# Substitutions in a minibinder against the Sakacin G immunity protein

The target is the Sakacin G immunity protein: MANKDNIKTESKNNIEALLHLLEKRPVKSSELLDIIDVLSQVYSKIDIAKNPEALINRLVQYIRSVGIKGRLHFPKNEERLIIDLGSIGQKAGLNGLYMADFSDKSQFYTMSEHIPKH

The starting minibinder is: SKEELIYELADKYLEKQGLDPKSKLYKVIKKLVILVILEGDKIQQKEVYEKAVKYLKEEGLEELIDDKGGFIMNLIFYTAQQAMNEFAAQQ

Modelled complex:
């Protein structure tokens, strides 16, 4: 049974749906653009992630932290997708660890990758 | 005490966001922030959302759910993240 494949597929579906909604917004703050970038990056990396649930957990924590910093408003349909991603992240079992900076965009990029700036 | 510090940190970070400490909304959000801190990595965002809906209704604030639900969720988790980071740093 490919539980990791199911988690990866479910995550990608939720990320893609959320990206579609966020990219349609006519005005995008730097915080929203950062969230869009990170969603895209996680989408591209999750198939090769050793622990996809942990990656999704970090994604959700990033969204929450950057979302409040930018005073971002997530309507019910967007919030539902974030909640569903959180449920996937919970399946990591949880290391229970809080990062020193949950809003650090660089956590999602390797040293050789360009981090878009806004 | 450790419990007292957690409550103080929750207040500190909620007040930094500009919420009126005497408001019904502050009361609801603080209750949920404390829940998230105490449950740690065991709490699911779905559970927090369901409790937020319940507590907002109990306080007569259900009109906030459709438009402000996501902002309220961001505020709960961000506040908990900040409080927990500072609490851990003081241990």
């Amino acid at each position: 049974m490919a539980n990791k494949d199911n988690i990866k597929t479910e995550s990608k579906n939720n990320i893609e749906a959320l990206l579609h909604l966020l990219e349609k917004r006519p005005v995008k703050s730097s915080e929203l653009l950062d969230i869009i970038d990170v969603l895209s990056q996680v989408y591209s990396k999750i198939d090769i992630a050793k622990n996809p649930e942990a990656l999704i957990n970090r994604l959700v924590q990033y969204i929450r932290s950057v979302g409040i910093k930018g005073r971002l408003h997530f309507p019910k349909n967007e919030e539902r997708l974030i909640i569903d991603l959180g449920s996937i992240g919970q399946k990591a079992g949880l290391n229970g660890l809080y990062m020193a900076d949950f809003s650090d965009k660089s956590q999602f990029y390797t040293m050789s990758e360009h981090i878009p700036k806004h | 005490s450790k419990e007292e510090l957690i409550y103080e940190l929750a207040d500190k970070y909620l007040e930094k966001q500009g919420l009126d400490p005497k408001s019904k909304l502050y009361k609801v959000i603080k209750k949920l922030v404390i829940l998230v801190i105490l449950e740690g990595d065991k709490i699911q965002q779905k559970e927090v959302y369901e409790k937020a809906v319940k507590y907002l209704k109990e306080e007569g604030l259900e009109e906030l759910i459709d438009d402000k639900g996501g902002f309220i969720m961001n505020l709960i988790f961000y506040t908990a993240q900040q409080a927990m980071n500072e609490f851990a740093a003081q241990q």

All structures and outcomes here are computed predictions, not measurements.

## G70F, M73I and Y78E

Together, G70F, M73I and Y78E are expected to hurt binding badly. In the starting binder, Gly70 lies near target Arg64, Phe74 and Glu79, Met73 rests against target Arg64 and Glu79, and Tyr78 covers target Ser65, Ile68 and Lys69. The variant cannot be placed reliably. A ring may not fit where glycine sat, but no substitution can be singled out.

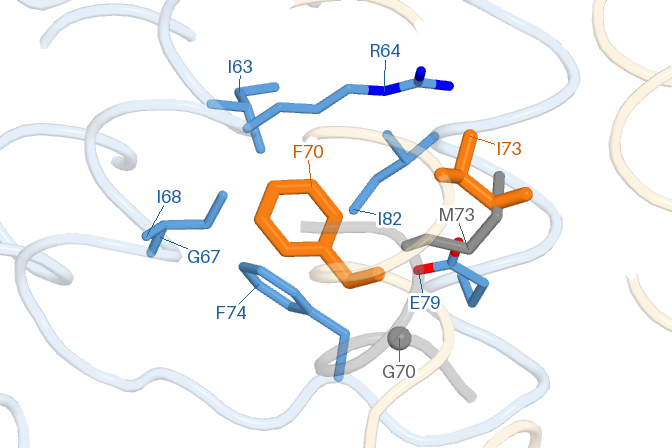
G70F and M73I near target Arg64, Phe74 and Glu79, with old side chains gray, new ones orange and target residues blue. Throughout, dashed lines are the polar contacts of just the one model drawn; a bond that most other predictions lack is treated as absent in the text.

## D41N

D41N leaves predicted binding about the same. The binder's loop residue Asp41 contacts target Leu94 and makes a backbone hydrogen bond to target Gln90, whereas Asn41 only grazes that region. New hydrogen bonds, from binder Gln45 to target Gln90 and binder Gln81 to target Ser65, may compensate. The starting sequence remains the working design.

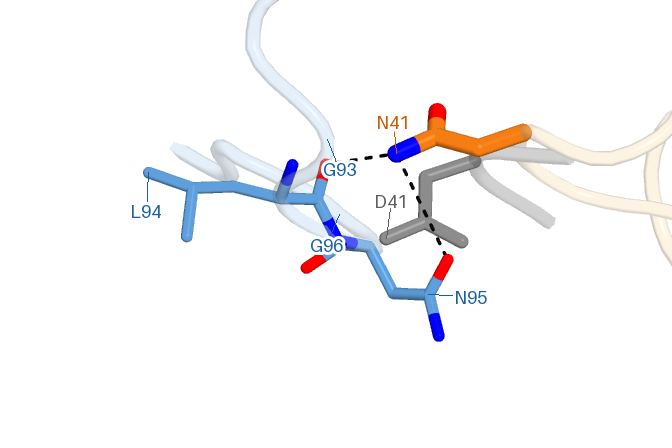
D41N beside target Gly93, Leu94, Asn95 and Gly96.

## D41N, D67E and N74S

With D41N, D67E and N74S, predicted binding is much stronger. Binder Asn41 now hydrogen-bonds to the backbone of target Gly93, and Glu67, in the binder's fourth helix, gains a backbone hydrogen bond with target His73. Along that helix, Ser74 keeps the asparagine's hydrogen bond to target Arg64 and contact with target Ile68, but gives up target Gly67, Leu72 and Phe74.

A smaller residue may let the helix settle more comfortably. D41N alone made little difference, so the gain presumably needs one or both of its companions. All three enter the working design.

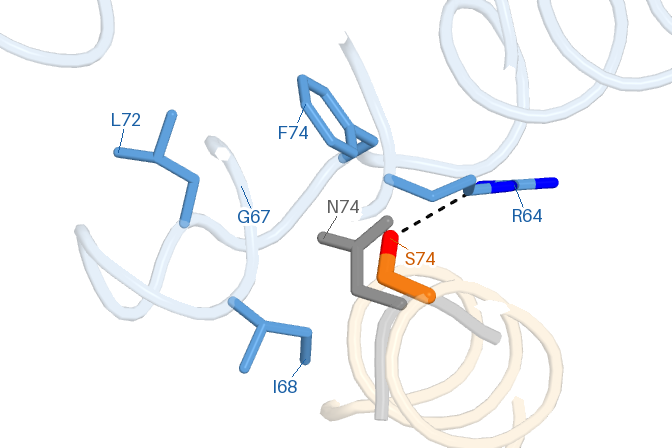
N74S among target Arg64, Gly67, Ile68, Leu72 and Phe74.

## K46Y, G69I and Y78S

K46Y, G69I and Y78S have little net effect on predicted binding and are not kept. Binder Tyr46 replaces a positive charge near target Arg80 with a ring lying against Arg80 and Ile83, and binder Ile69 reaches target Lys76 and Glu79. Binder Ser78, however, loses most of the tyrosine's contact with target Ser65 and Ile68. Gains and losses may cancel.

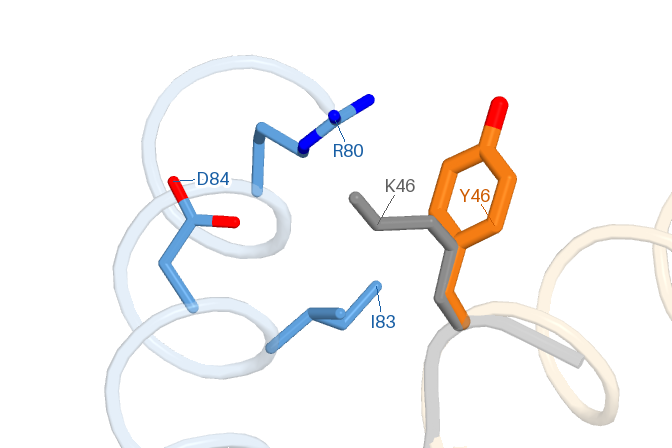
K46Y beside target Arg80, Ile83 and Asp84.

## I43E, K68R and F77M

Predicted binding is far weaker with I43E, K68R and F77M. In the working design, Ile43 makes a backbone hydrogen bond to target Gln90, Lys68 skims target His73, and Phe77 lies against target Arg64. Aromatic rings suit arginine, so losing this one could matter, but the variant yields no dependable complex to inspect.

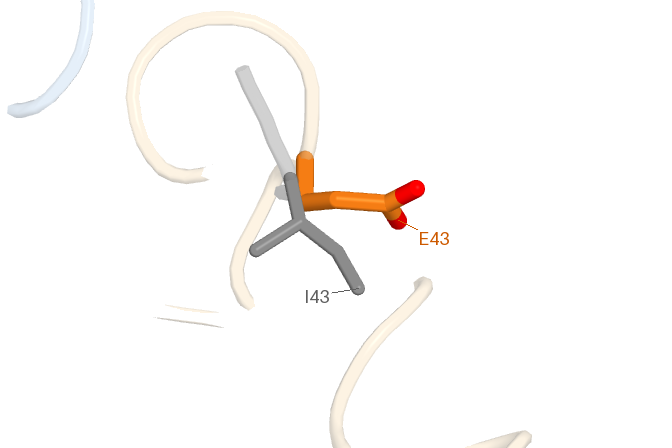
I43E, with no target residue near enough to draw.

## G70E

G70E alone is expected to hurt severely. Binder Gly70 lightly meets target Arg64, His73, Phe74 and Glu79, and with glutamate there the binder has no well-defined placement. Glycine lets a helix approach a surface closely. Glutamate probably crowds this spot and may also repel target Glu79.

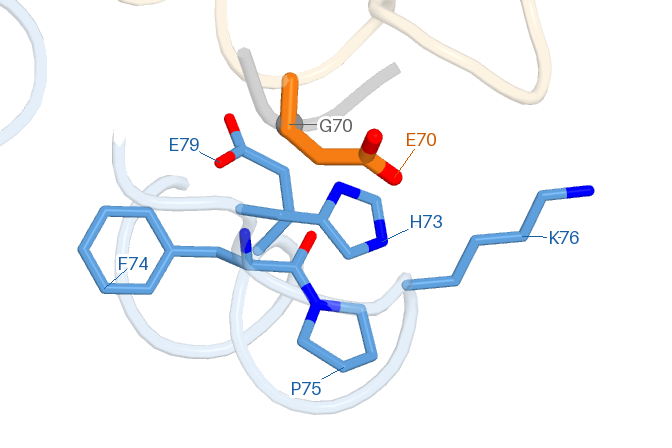
G70E near target His73, Phe74, Lys76 and Glu79.

## N41T, M73D and M84P

Combining N41T, M73D and M84P greatly weakens predicted binding. No trustworthy arrangement emerges, and each substitution is suspect. Threonine may lose the bond from binder Asn41 to target Gly93. Aspartate puts a negative charge where binder Met73 leans on target Glu79 and Ile83. Binder Met84 hardly reaches target Tyr98, but proline could distort the fourth helix.

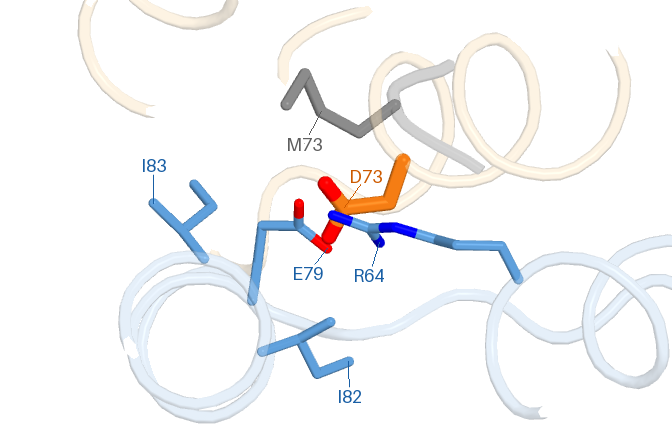
M73D, with the variant laid onto the earlier design's pose, near target Arg64, Glu79, Ile82 and Ile83.

## G70Q

G70Q makes predicted binding much weaker. The light contacts of binder Gly70 around target Phe74 and Glu79 again give way to an uncertain placement. Glutamine is about the size of glutamate but uncharged, so bulk is the simpler explanation for both results.

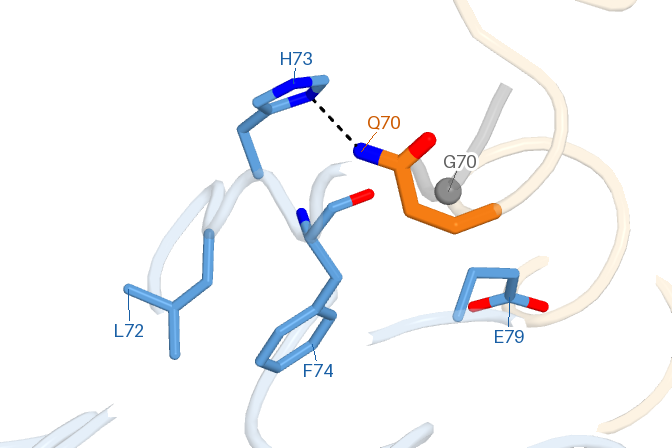
G70Q near target Leu72, His73, Phe74 and Glu79.

## Q45D, S74N and Q81N

Q45D, S74N and Q81N are expected to hurt considerably. In the binder's third helix, the shorter Asp45 loses glutamine's hydrogen bond to target Arg64 and adds one to target Gln90. Binder Asn74 regains target Leu72 and Phe74, while binder Asn81 hydrogen-bonds to target Gln61 instead of resting against it. The lost arginine bond or extra bulk at binder position 74 may outweigh the new bonds.

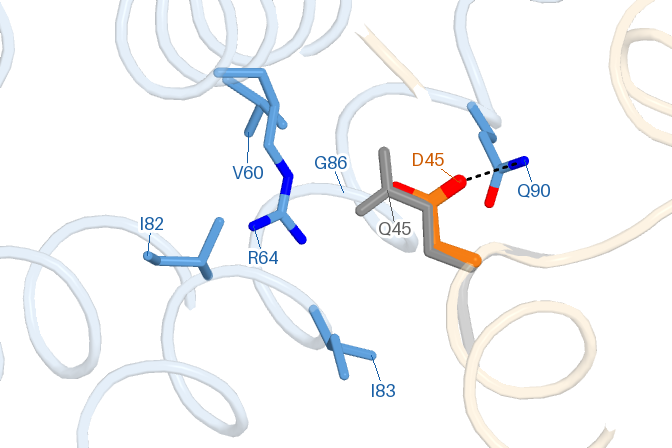
Q45D among target Arg64, Ile83, Gly86 and Gln90.

## Q44Y

Predicted binding is essentially unchanged by Q44Y. The binder's loop residue Gln44 only brushes target Ser87 and Gln90, and tyrosine makes fuller contact with both. Covering these polar residues with a ring apparently earns little, and the working design keeps Gln44.

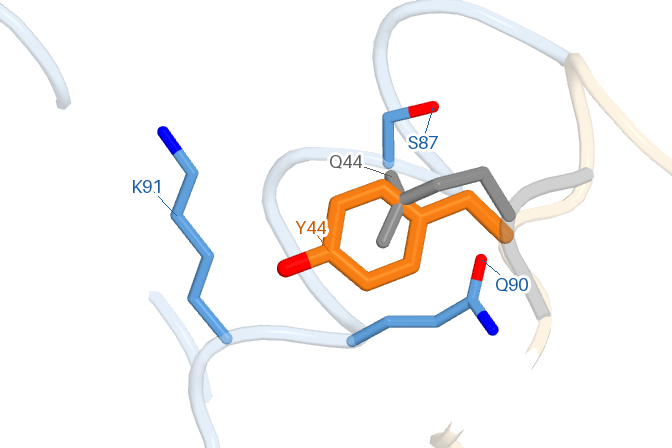
Q44Y beside target Ser87, Gln90 and Lys91.

## N41D, K68V and S74N

With N41D, K68V and S74N, predicted binding is weaker. Binder Asp41 loses the hydrogen bond to target Gly93, and binder Val68 has no lasting contact where lysine grazed target His73. Binder Asn74 again reaches target Leu72 and Phe74. This is consistent with Asn41 or Ser74 being useful to the binder, without separating them.

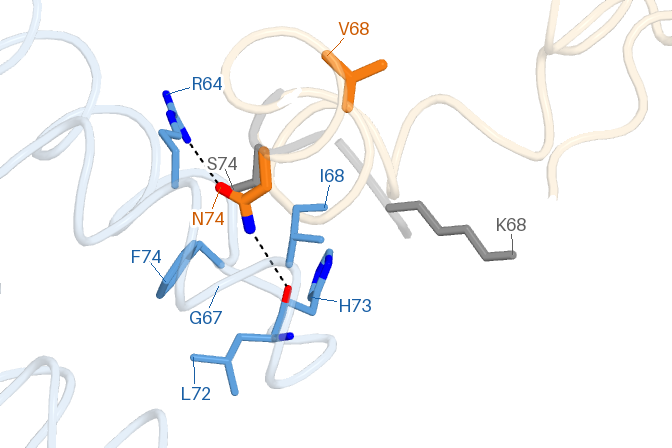
S74N and K68V near target Arg64, Ile68, Leu72, His73 and Phe74.

## Q45E, D66E and G70S

Q45E, D66E and G70S together are expected to hurt. Locally they look attractive: binder Glu45 forms a salt bridge with target Arg64, Glu66 keeps the one with target Lys76, and Ser70 hydrogen-bonds to the backbone of target Phe74. However, packing against target Lys76 is lost, as is the bond from binder Gln17 to target Arg71. Even serine may nudge the helix out of place, though its effect is not isolated.

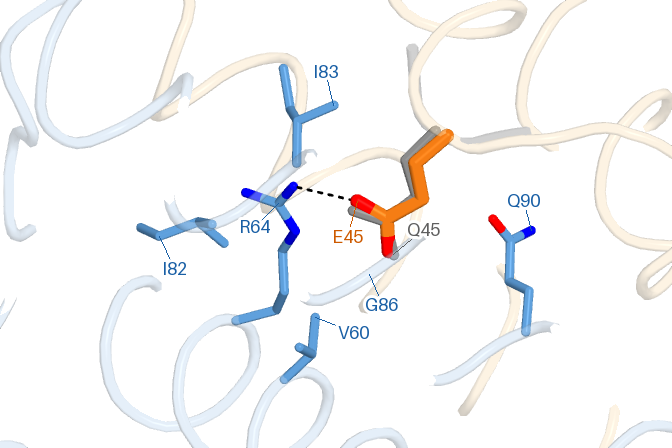
Q45E among target Arg64, Ile83, Gly86 and Gln90.

## E67Q, S74V and Q81N

Predicted binding falls sharply with E67Q, S74V and Q81N. In the working design, Glu67 bonds to target His73, Ser74 bonds to target Arg64, and Gln81 sits against target Gln61 and Phe102. The variant's contacts are too uncertain to read. Valine is branched and lacks serine's hydroxyl, which offers one possible cause.

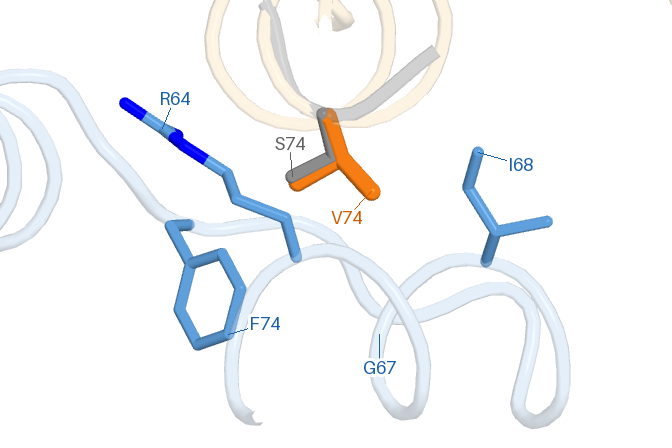
S74V near target Arg64, Gly67, Ile68 and Phe74.

## N85Q

N85Q is expected to help. Near the end of the binder's fourth helix, Asn85 hydrogen-bonds to the backbone of target Met99, while the longer Gln85 lies against target Phe102 instead. Contact with the ring may be worth more than a bond that water can replace, and glutamine generally suits helices better than asparagine. Gln85 joins the working design.

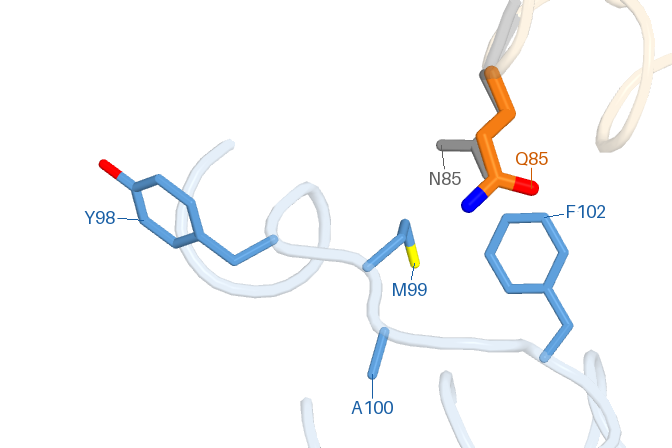
N85Q beside target Tyr98, Met99, Ala100 and Phe102.

## S74D

S74D leaves predicted binding far weaker. Binder Asp74 turns serine's hydrogen bond with target Arg64 into a salt bridge and touches target Phe74, but it also sits near the negative target Glu79. Elsewhere, binder Asn41 loses contact with target Gln90. Repulsion, crowding and the cost of stripping water from a carboxylate plausibly exceed the salt bridge's value.

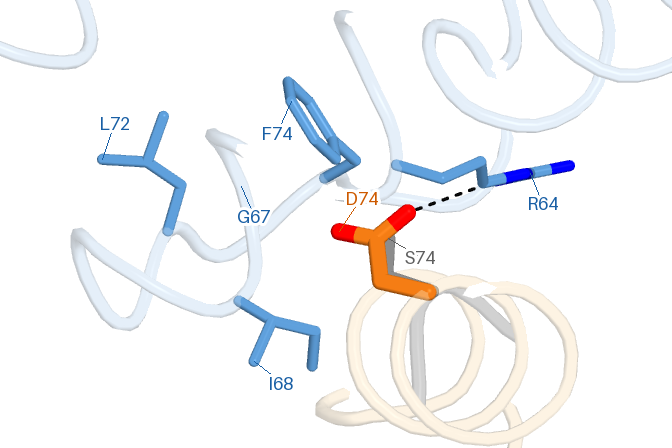
S74D among target Arg64, Gly67, Ile68, Leu72 and Phe74.

## Q44F, M73F and Q81N

Q44F, M73F and Q81N are expected to hurt a great deal. Binder Phe44 covers target Ser87 and Gln90, as the tolerated tyrosine did. Binder Phe73 adds target Arg64 to methionine's contacts, while binder Phe77 loses that arginine, suggesting that the rings compete. Binder Asn81 bonds to target Gln61 but gives up target Phe102 and Ser65, which may also contribute.

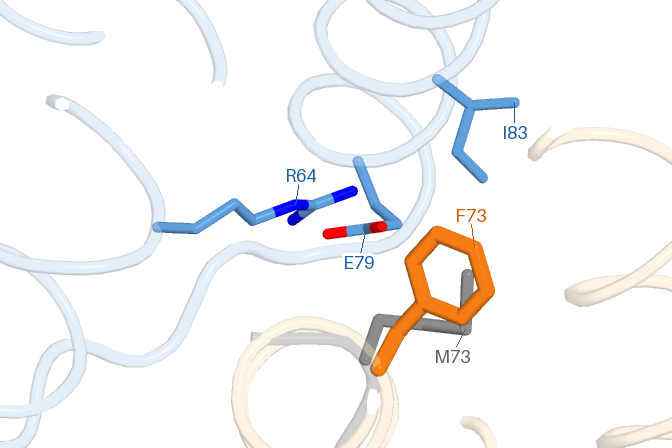
M73F near target Arg64, Glu79 and Ile83.

## E67D

Reverting to the starting residue with E67D weakens predicted binding. Either acid only skims target His73 here, so direct contacts do not explain the result. Binder Lys68 gains contact with target His73 and binder Phe77 loses target Arg64. The effect may be indirect, perhaps through glutamate's greater preference for helices.

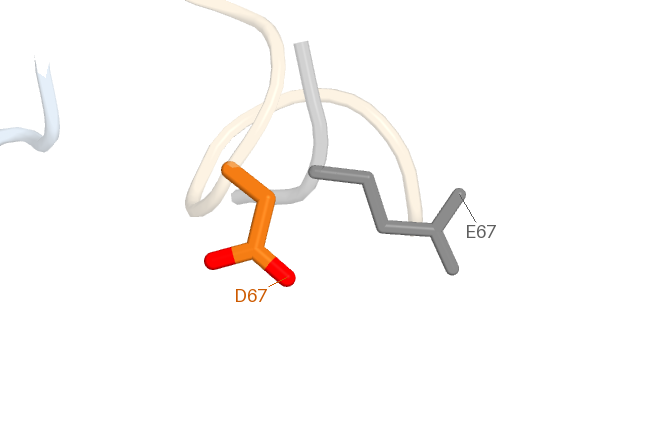
E67D, with no target residue within drawing distance.

## E67D, M73F and F77I

Predicted binding is much weaker with E67D, M73F and F77I. Binder Asp67 stays at the fringe of target His73, Phe73 again reaches target Arg64, and Ile77 keeps contact with that arginine. Binder Ser74 no longer nestles against it, and binder Gln81 loses its bond to target Ser65. The drop exceeds that from E67D alone, suggesting an added cost from the changes around the arginine.

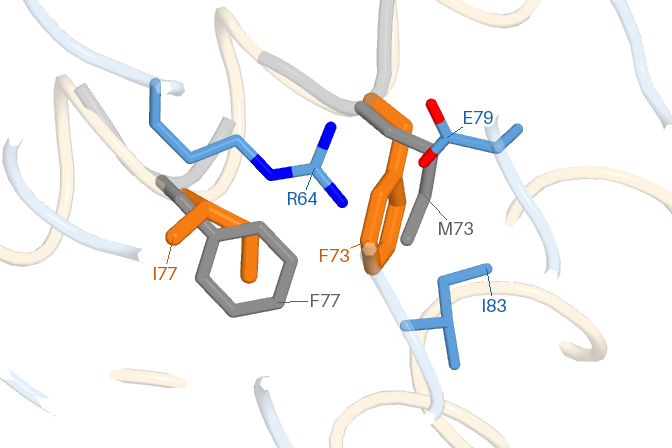
M73F and F77I near target Arg64, Glu79 and Ile83.

## F71W, M73R and S74L

F71W, M73R and S74L are expected to hurt heavily. Binder Trp71 loses phenylalanine's hold on target Ile68 and Arg71, and the bond from binder Gln17 to that arginine disappears. Binder Arg73 forms a salt bridge with target Glu79 but leaves target Ile83. Binder Leu74 adds contact with target Phe74 yet loses the hydrogen bond to target Arg64. Any of these losses could contribute.

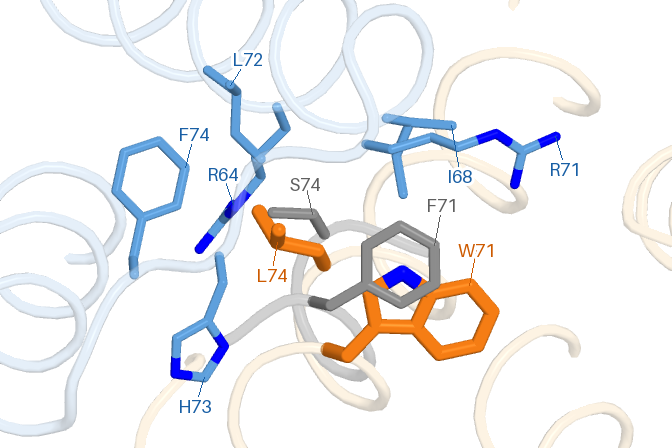
S74L and F71W near target Arg64, Ile68, Arg71 and Phe74.

## The final design

The best design overall is the N85Q variant, which also carries D41N, D67E and N74S. Its modelled interface is confident, and its predicted binding is much stronger than that of the starting minibinder.

Its sequence is: SKEELIYELADKYLEKQGLDPKSKLYKVIKKLVILVILEGNKIQQKEVYEKAVKYLKEEGLEELIDEKGGFIMSLIFYTAQQAMQEFAAQQ

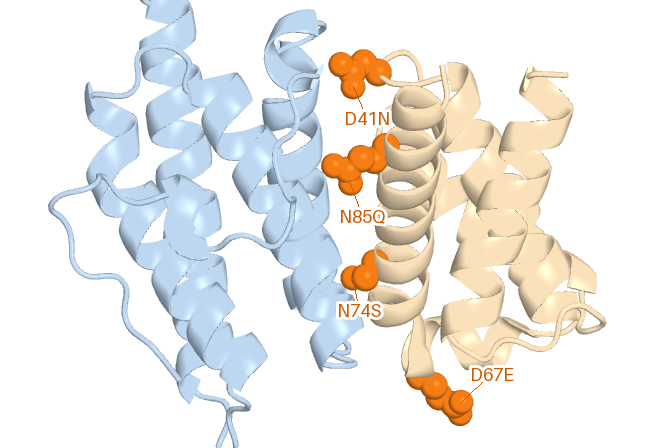
The whole final complex, with the target pale blue, the binder pale orange and side chains that differ from the start as orange spheres.

## What this target wants from a binder

The predictions favor a helix lying close across target Arg64 and Ile68. The binder's Phe71, Leu75 and Tyr78 give target Ile68 nonpolar cover, its Phe77 sets a ring against target Arg64, and its flexible Met73 spans target Glu79 and Ile83. Support for these comes from contacts and combined substitutions only. Single substitutions argue more directly for glycine at binder position 70, serine over aspartate at 74, glutamate over aspartate at 67, and glutamine over asparagine at 85, beside target Phe102.

Around this core, the favored design uses neutral amides: binder Gln17 with target Arg71, Asn41 with target Gly93, Gln45 with target Gly86 and Gln90, and Gln81 with target Gln61, Ser65 and Phe102.

The predictions disfavor bulk at binder position 70 and a negative charge at 74. Every variant that enlarges binder Ser74, replaces Met73 or Phe77, or shortens Gln81 also has weaker predicted binding, though mostly alongside other changes. New salt bridges to target Arg64 or Glu79 appear only in variants predicted to bind less well, which suggests that close fit matters more here than added charge pairs.